The target is a bacterial HNH domain-containing protein.

Target sequence: MANRWGIPKEVEELVKARDLNCVYCGVSFEKSNGLTKTNPSWEHIINDIRINGPENIALCCRSCNASKGAKKLEIWLESNFCQKKGIGNSTLAPVVLDYLKGK

Starting antibody Fv, with the heavy (HC) and light (LC) chains each numbered sequentially: VH: EVQLVQSGAEVKKPGSSVKVSCKASGYTFTKSFAHWVRQAPGQGLEWIGEIDPKSGSTKYNQKFKDRATLTVDKSTSTAYMELSSLRSEDTAVYYCAREENLLSLFITAVWGQGTLVTVSS VL: DIQMTQSPSSVSASVGDRVTITCKASQSVYDDLAWYQQKPGKSPKLLIYKAGNLHSGVPSRFSDSGSGTDFTLTISSLQPEDFATYFCQQLLHRPYTFGGGTKVEIK

Predicted complex (target, then binder):
């Protein structure tokens, strides 16, 4: 069974338990209630809807989601948004760092 | 009301330097980067560089890196752009601009009125 | 550096005309693009950013389209106050380069 984004239910449950903070900027979701930019958004680290395992599915904040859009992660990490928000090795979640190491 | 008010027009000789000021008001000066852009008469816009007013950290267009210096004075909420070794092709209107975060993109949304710098013998 | 090539360099038009201006990037800038209006003797004014987002106070006759390398600004029905020069700017990577400008003139 998959949610409305096509993510299998077992992956959805694993990711919700794993990603309590934005995987990119580190902002906590636990204070969110649907009224702020810190509400989680579903994220494909590789922007390909066919890759729905827990290594590619994550939660990020709406600001990071909007900024990254369809950009490749490596290009986006060099963007003015990431540089000005301080997004890098100190803020990235392990799932993102593991992706970067496998490059 | 967000405002950027720049110093007045300057006439300079080749080889000299110019320092243009940009007084900010209506926002917390240290929370938004300042940018500098120039426009030669009848020409397009050319990005010179940016400065973080909180840290003083700068990034420059490589074209200007050896001649441009961006600074701030936090106590007066004023940004400065100094351009040295002036030549006639440096004749332009120099703008400061304040960036805003708009849909997670930092964009130069508020501009100063511009400062005409004329370099002539 | 990412080069921004803007065309046409000028266009003569009448009030009520549809005006289309294009901007081409030398490499993909995704949707990290802004459009500015500049009237003679004035500083640039932000119009549109990040594909379809009108800045505050900008009339709905302004729209844009495109992503990646090819972008278009459209004025659906030109008004007297729209005679100006228009610039695009890419905001993906430094230096944040501008297009060469398009002057919209009275026919």
């Amino acid at each position: 069974m998959a949610n409305r984004w096509g993510i299998p239910k077992e992956v959805e449950e694993l990711v919700k338990a794993r990603d309590l903070n934005c995987v990119y900027c580190g902002v906590s979701f636990e204070k969110s209630n649907g009224l702020t930019k810190t509400n989680p958004s579903w994220e494909h680290i590789i922007n390909d809807i066919r890759i729905n395992g827990p290594e590619n599915i994550a939660l990020c904040c709406r600001s990071c989601n909007a900024s990254k859009g369809a950009k490749k992660l490596e290009i986006w990490l060099e963007s003015n948004f990431c540089q000005k928000k301080g997004i890098g090795n100190s803020t990235l979640a392990p799932v993102v760092l593991d992706y970067l190491k496998g490059k | 009301e967000v405002q950027l008010v720049q110093s007045g027009a300057e006439v300079k000789k080749p080889g000299s330097s110019v320092k243009v000021s940009c007084k900010a008001s209506g926002y917390t000066f240290t929370k938004s980067f300042a940018h500098w852009v120039r426009q030669a008469p009848g020409q397009g816009l050319e990005w010179i560089g940016e400065i973080d007013p909180k840290s003083g950290s700068t990034k420059y267009n490589q074209k200007f890196k050896d001649r441009a210096t961006l600074t701030v004075d936090k106590s007066t909420s004023t940004a400065y752009m100094e351009l040295s070794s002036l030549r006639s092709e440096d004749t332009a209107v120099y703008y400061c601009a304040r960036e805003e975060n708009l849909l997670s993109l930092f964009i130069t949304a508020v501009w100063g009125q511009g400062t005409l710098v004329t370099v002539s013998s | 550096d990412i080069q921004m090539t803007q065309s046409p360099s000028s266009v003569s038009a009448s009030v009520g005309d549809r005006v289309t201006i294009t901007c081409k990037a030398s490499q993909s800038v995704y949707d990290d693009l802004a459009w500015y209006q500049q009237k003679p003797g004035k500083s640039p004014k932000l119009l549109i950013y990040k594909a379809g987002n009108l800045h505050s106070g900008v009339p709905s006759r302004f729209s844009d389209s495109g992503s990646g390398t090819d972008f278009t600004l459209t004025i659906s029905s030109l008004q007297p106050e729209d005679f100006a020069t228009y610039f695009c700017q890419q905001l993906l990577h430094r230096p944040y380069t501008f297009g060469g400008g398009t002057k919209v003139e009275i026919k």

All structures and outcomes described here are a model's predictions, plausible but not verified by experiment.

## Mutant 1: HC S104→N

HC S104, in CDR-H3, hydrogen-bonded to the backbone of target S63 and rested against target S67 and F81. The S104→N mutant probably bound less strongly than its parent, the starting design, and was dropped. The model could not place it reliably, so it is only a guess that the branched amide fitted poorly where the small hydroxyl had been.

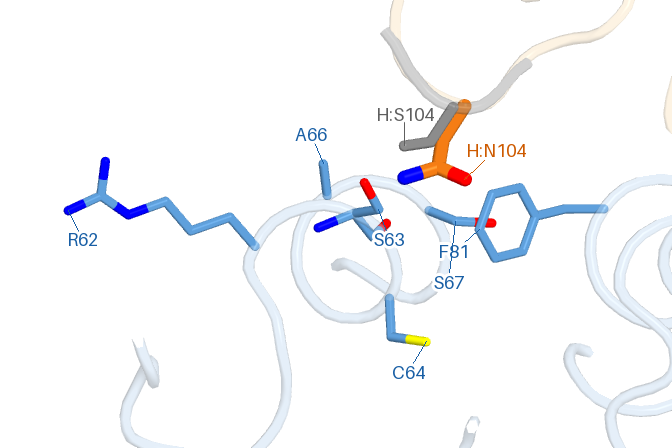
HC S104→N laid onto the parent's pose near target S63, S67 and F81, with the old side chain gray, the new one orange and target residues blue. Only one of the repeated predictions is pictured each time, with dashes for its possible hydrogen bonds; the discussion ignores those that don't recur across predictions.

## Mutant 2: HC L105→G and LC Y30→I

HC L105 in CDR-H3 only grazed target N80, while LC Y30 in CDR-L1 lay across target A70, K71 and I75. With glycine and isoleucine in their places, modelled binding dropped, and the parent stayed. No dependable pose emerged. Glycine may have loosened the loop, or isoleucine may have covered less surface than the ring.

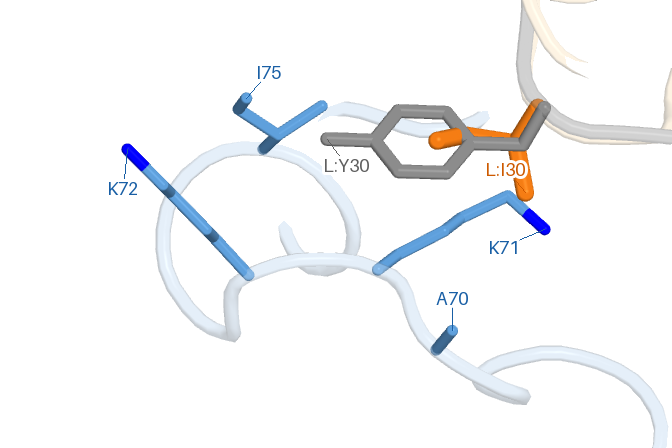
LC Y30→I laid onto the parent's pose, beside target A70, K71, K72 and I75.

## Mutant 3: LC L92→Y and R94→T

In CDR-L3, LC L92 leaned on target K71 and LC R94 hydrogen-bonded to target Q83. The mutant with tyrosine and threonine here was expected to bind far less tightly than the parent and was set aside. Its placement was uncertain, though crowding by the ring and threonine's short reach are both plausible causes.

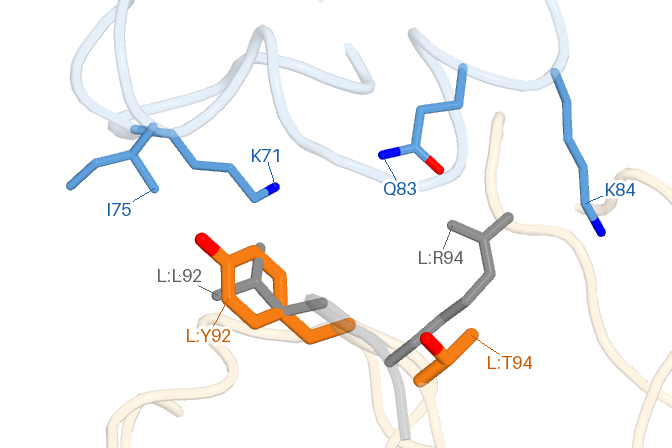
LC L92→Y and R94→T, with target K71, I75, Q83 and K84.

## Mutant 4: LC L92→N and Y96→S

These changes replaced the leucine against target K71 and the CDR-L3 tyrosine against target N80. The predicted interface bound far worse, and neither was kept. There was no trustworthy pose to inspect, but both changes remove nonpolar surface that the loop may have needed for packing.

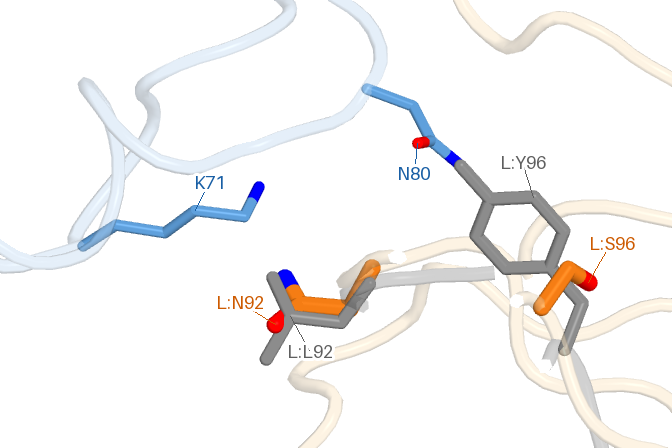
LC L92→N and Y96→S, with target K71 and N80.

## Mutant 5: HC F106→T

HC F106 in CDR-H3 nestled against target F81 and K84. Introducing threonine greatly decreased predicted affinity, so phenylalanine stayed. The mutant found no convincing position on the target. A small, partly polar side chain probably could not replace a ring that met both an aromatic neighbour and a lysine's hydrocarbon stem.

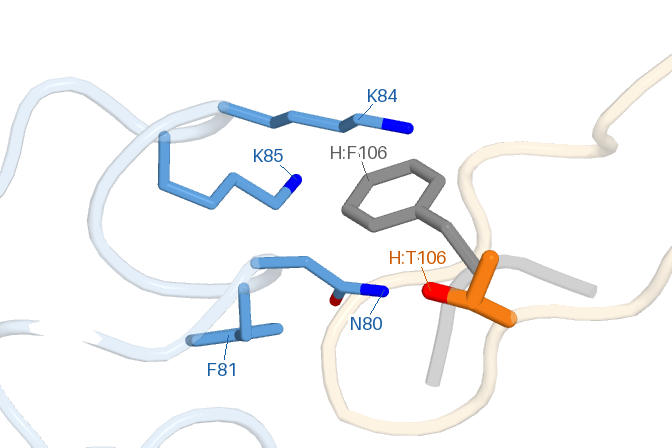
HC F106→T laid onto the parent's pose, among target N80, F81, K84 and K85.

## Mutant 6: LC D32→Q and Y96→F

LC D32 in CDR-L1 formed a salt bridge with target K71, and LC Y96 contacted target N80. The mutant with glutamine and phenylalanine was predicted to bind much less strongly and was discarded. Its geometry was unresolved. Losing the charge pair is the obvious suspect, but the tyrosine hydroxyl went at the same time.

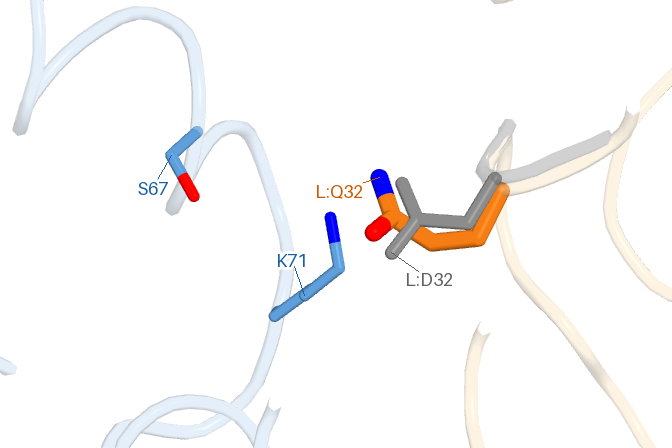
LC D32→Q laid onto the parent's pose, near target S67 and K71.

## Mutant 7: HC S104→E

Glutamate replaced the serine that bonded to the target S63 backbone and touched target S67 and F81. Binding rose, according to the model, and this mutant became the parent.

HC E104 kept the contacts with target S67 and F81, hydrogen-bonded to and lay against S63, and reached K37 to form a salt bridge. Unlike asparagine, glutamate is charged and carries its branch point farther from the backbone. That probably let its stem occupy the site while its tip found polar partners.

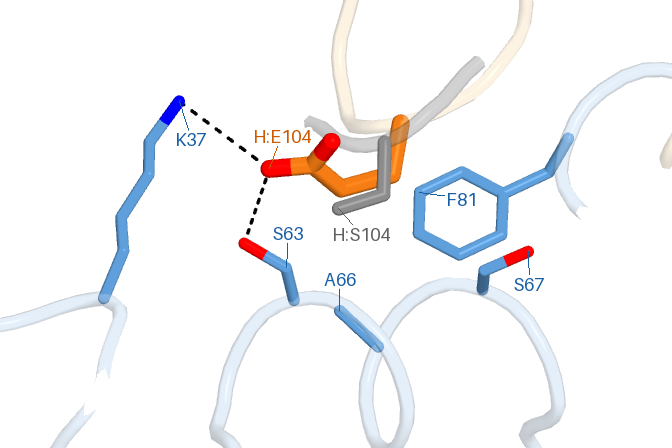
HC S104→E, with target K37, S63, S67 and F81.

## Mutant 8: HC E104→M and LC Y30→V

Methionine replaced the glutamate that engaged target K37, S63, S67 and F81, and valine replaced the tyrosine over target A70, K71 and I75. This pair was expected to bind far less tightly than the new parent and went no further. No reliable complex was obtained. Methionine has length without charge and valine lacks a broad ring, so either could have contributed.

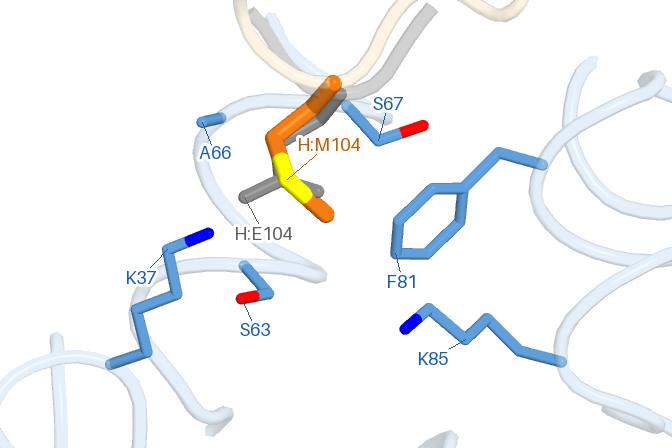
HC E104→M laid onto the parent's pose, near target K37, S63, S67 and F81.

## Mutant 9: LC L92→F

In this parent, LC L92 touched both target K71 and I75. With phenylalanine, the computed interface bound worse, and leucine was retained.

The ring touched the same residues, but hydrogen bonds disappeared from LC K50 to the target A66 backbone and from LC H93 to the target I75 backbone. The extra bulk may have nudged the light chain out of register.

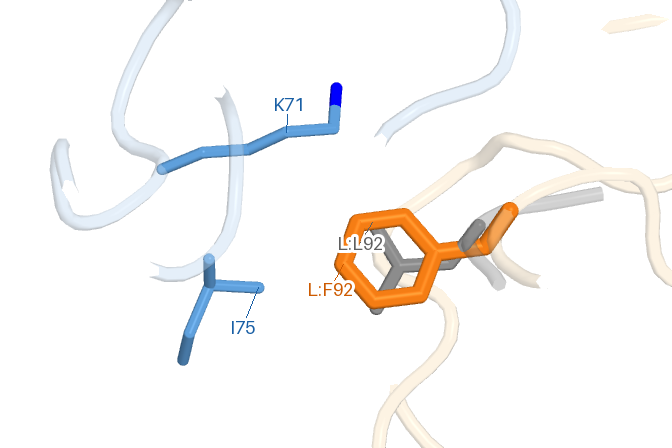
LC L92→F, beside target K71 and I75.

## Mutant 10: LC H93→L and R94→Y

LC H93 in CDR-L3 bonded to the target I75 backbone and contacted target I75 and E78, while LC R94 now rested on target Q83. Introducing leucine and tyrosine increased predicted affinity, and both were carried forward with HC E104 as the parent.

LC L93 retained only the contact with target E78. LC Y94 lay against target N80 and Q83, and its backbone hydrogen-bonded to N80. Nearby, LC L92 let go of target I75 and gained a backbone-to-backbone bond with N80, HC K59 bonded to target Q83, and LC K50 came close to the like charge of target K71. The loop seems to have seated better around target N80, although neither change can be credited alone.

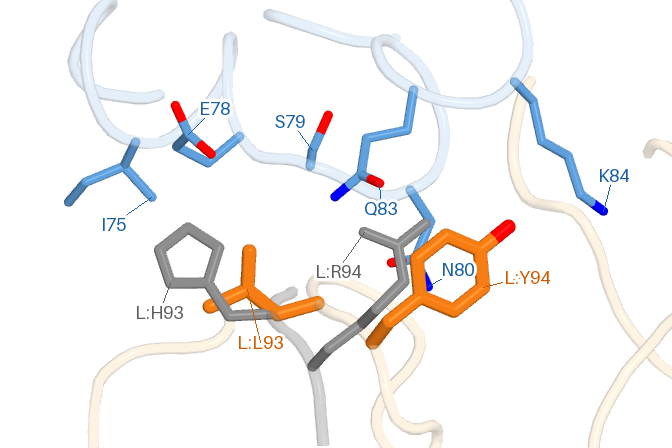
LC H93→L and R94→Y, with target I75, E78, N80 and Q83.

## Mutant 11: LC L92→Q

LC L92 now met target K71 with its side chain and target N80 with its backbone. The L92→Q mutant probably bound far less strongly, and the parent stood. The model gave it no settled pose. Since glutamine offers the same backbone groups, the loss points to the side chain; taken with the phenylalanine result, it suggests a need for both nonpolar character and moderate size.

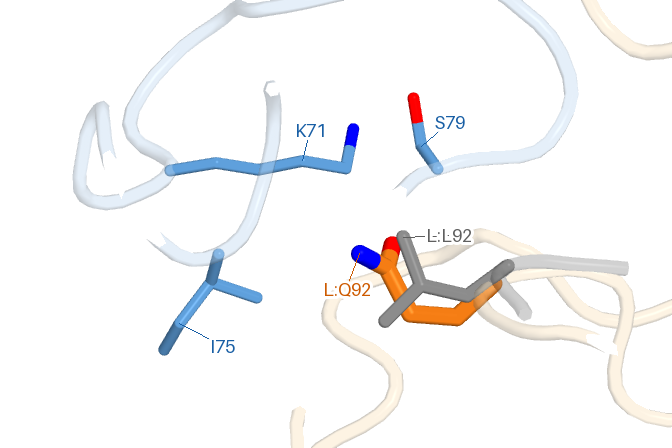
LC L92→Q, with target K71, I75 and S79.

## Mutant 12: LC K50→N

LC K50 in CDR-L2 sat near target K71, one positive charge beside another. With asparagine, modelled binding held about steady, and the parent kept its lysine. LC N50 made no persistent contact with the target. Perhaps the repulsion between flexible lysines was mild enough that relieving it gained little.

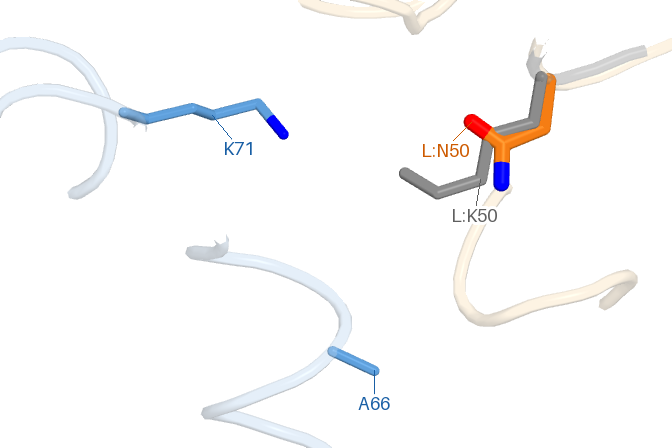
LC K50→N, near target A66 and K71.

## Mutant 13: LC L93→Y

LC L93 rested against target E78. The tyrosine mutant was expected to bind less tightly than the parent and was not kept. LC Y93 still lay against target E78, so the contacts do not explain the loss.

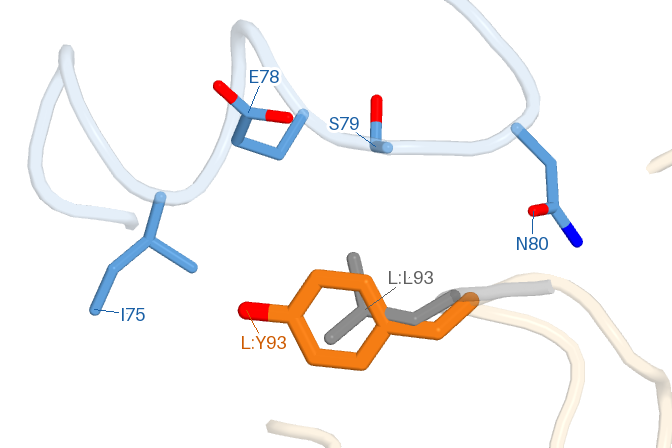
LC L93→Y, with target I75, E78, S79 and N80.

## Mutant 14: HC E50→Q and LC L92→T

HC E50 in CDR-H2 formed a salt bridge with target K84, and LC L92 engaged target K71 and the N80 backbone. With glutamine and threonine, the predicted interface bound worse, leaving the parent in place.

HC Q50 hydrogen-bonded to target N80 and Q83 instead, and LC T92 merely brushed target I75. HC F33 and E99 picked up contacts with target N80, as did LC Y30 with target A70. Meanwhile HC K59 lost target Q83, LC L93 lost target E78, and LC K50 was no longer close to target K71. The new contacts apparently did not repay the lost salt bridge and CDR-L3 packing.

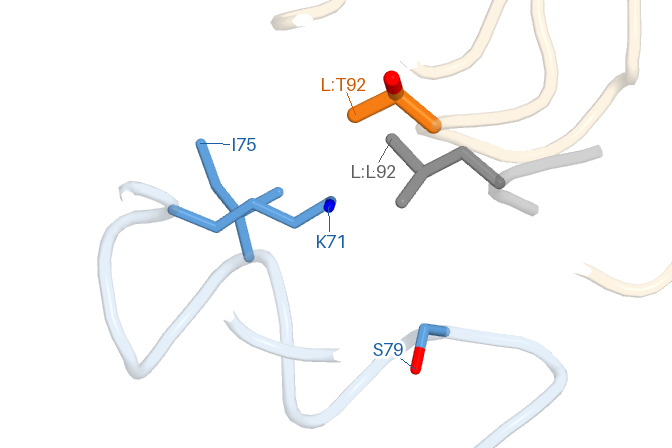
LC L92→T, with target K71, I75 and S79.

## Mutant 15: HC E99→S and LC Y30→N

HC E99 in CDR-H3 also paired with the charge of target K84. LC Y30 covered target K71 and I75 and bonded to the K72 backbone. Introducing serine and asparagine decreased computed affinity, and both were dropped.

The binder adopted a different pose, in which HC S99 hydrogen-bonded to target R62 and LC N30 had no lasting partner. One or both original residues probably helped fix the orientation.

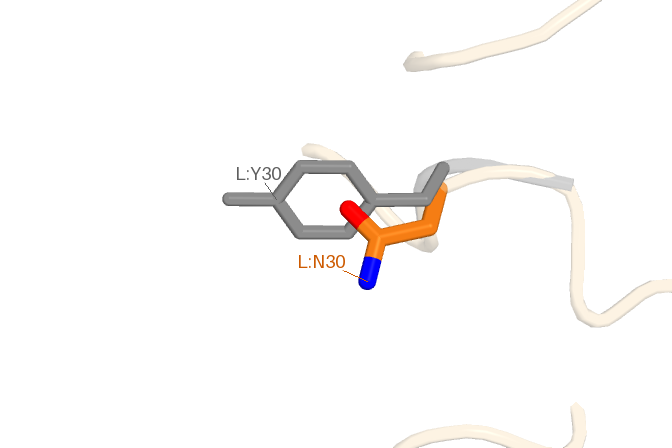
LC Y30→N with the parent laid onto the new pose, where no target residue is close enough to be drawn.

## Mutant 16: LC L92→Q and L93→H

LC L92 contacted target K71 and the N80 backbone, and LC L93 touched target E78. The mutant with glutamine and the original histidine was predicted to bind far less strongly and was discarded. It could not be positioned with confidence. L92→Q had caused a large loss alone, so this says little about histidine.

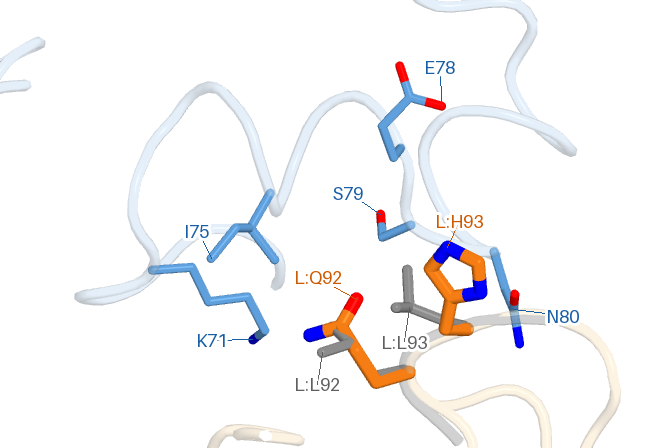
LC L92→Q and L93→H laid onto the parent's pose, near target K71, I75, E78 and N80.

## Mutant 17: HC N101→E and LC Y30→P

HC N101 in CDR-H3 scarcely reached target K37, whereas LC Y30 engaged target K71, I75 and the K72 backbone. With glutamate and proline, modelled binding fell sharply, and the parent was retained.

HC E101 formed a salt bridge with target K85, and LC Y96 gained a hydrogen bond to target N80, but LC P30 touched only target K71. Losing the tyrosine or constraining the loop with proline may have outweighed those gains, though the changes were not tested separately.

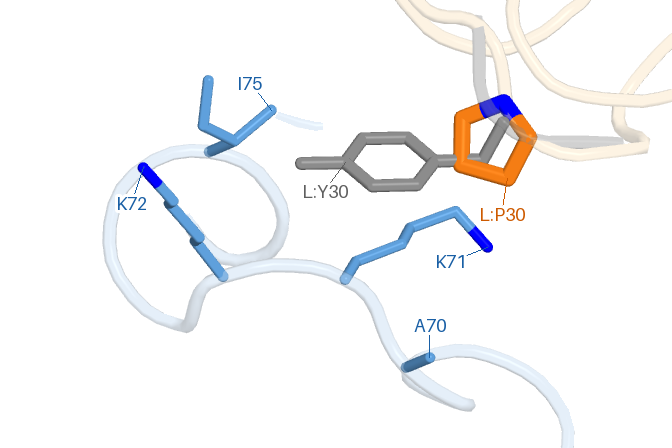
LC Y30→P, with target A70, K71, K72 and I75.

## The best design

Mutant 10, carrying HC S104→E, LC H93→L and LC R94→Y, ranked highest. It was predicted to bind far better than the starting design, with a confidently modelled interface.

Its sequence: VH: EVQLVQSGAEVKKPGSSVKVSCKASGYTFTKSFAHWVRQAPGQGLEWIGEIDPKSGSTKYNQKFKDRATLTVDKSTSTAYMELSSLRSEDTAVYYCAREENLLELFITAVWGQGTLVTVSS VL: DIQMTQSPSSVSASVGDRVTITCKASQSVYDDLAWYQQKPGKSPKLLIYKAGNLHSGVPSRFSDSGSGTDFTLTISSLQPEDFATYFCQQLLLYPYTFGGGTKVEIK

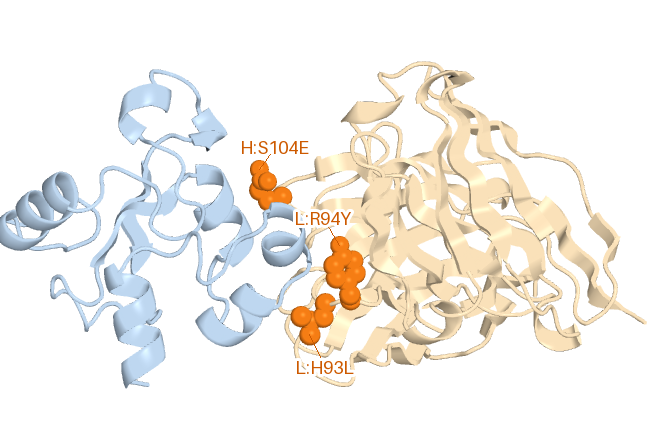
The whole final complex, with the target pale blue, the binder pale orange and side chains that differ from the start as orange spheres.

## What this target wants from a binder

The predictions favored acidic side chains facing the target's lysines: HC E50 and E99 at target K84, and LC D32 at target K71. Mutants that neutralized these all fared worse, though each carried another change. Glutamate was also preferred to serine or asparagine at HC 104, against target S63, S67 and F81. Its salt bridge to target K37 was absent from the final model, so that pairing may not be its main merit.

Among the packing residues, single changes supported phenylalanine at HC 106 against target F81 and K84, leucine at LC 92 against target K71, and leucine over tyrosine at LC 93 against target E78. Paired changes suggested keeping tyrosines at LC 30, over target K71 and I75, and at LC 94 and 96, around target N80. That asparagine also bonded to the backbone of LC 91, 92 and 94, so the shape of CDR-L3 probably matters too. HC F33 on target K84 and HC K59 on target Q83 rounded out the interface, while LC 50 accepted either lysine or asparagine.

The predictions argued against polar or aromatic residues at LC 92, against shrinking the aromatic side chains at the interface, and against trading established packing for additional polar contacts.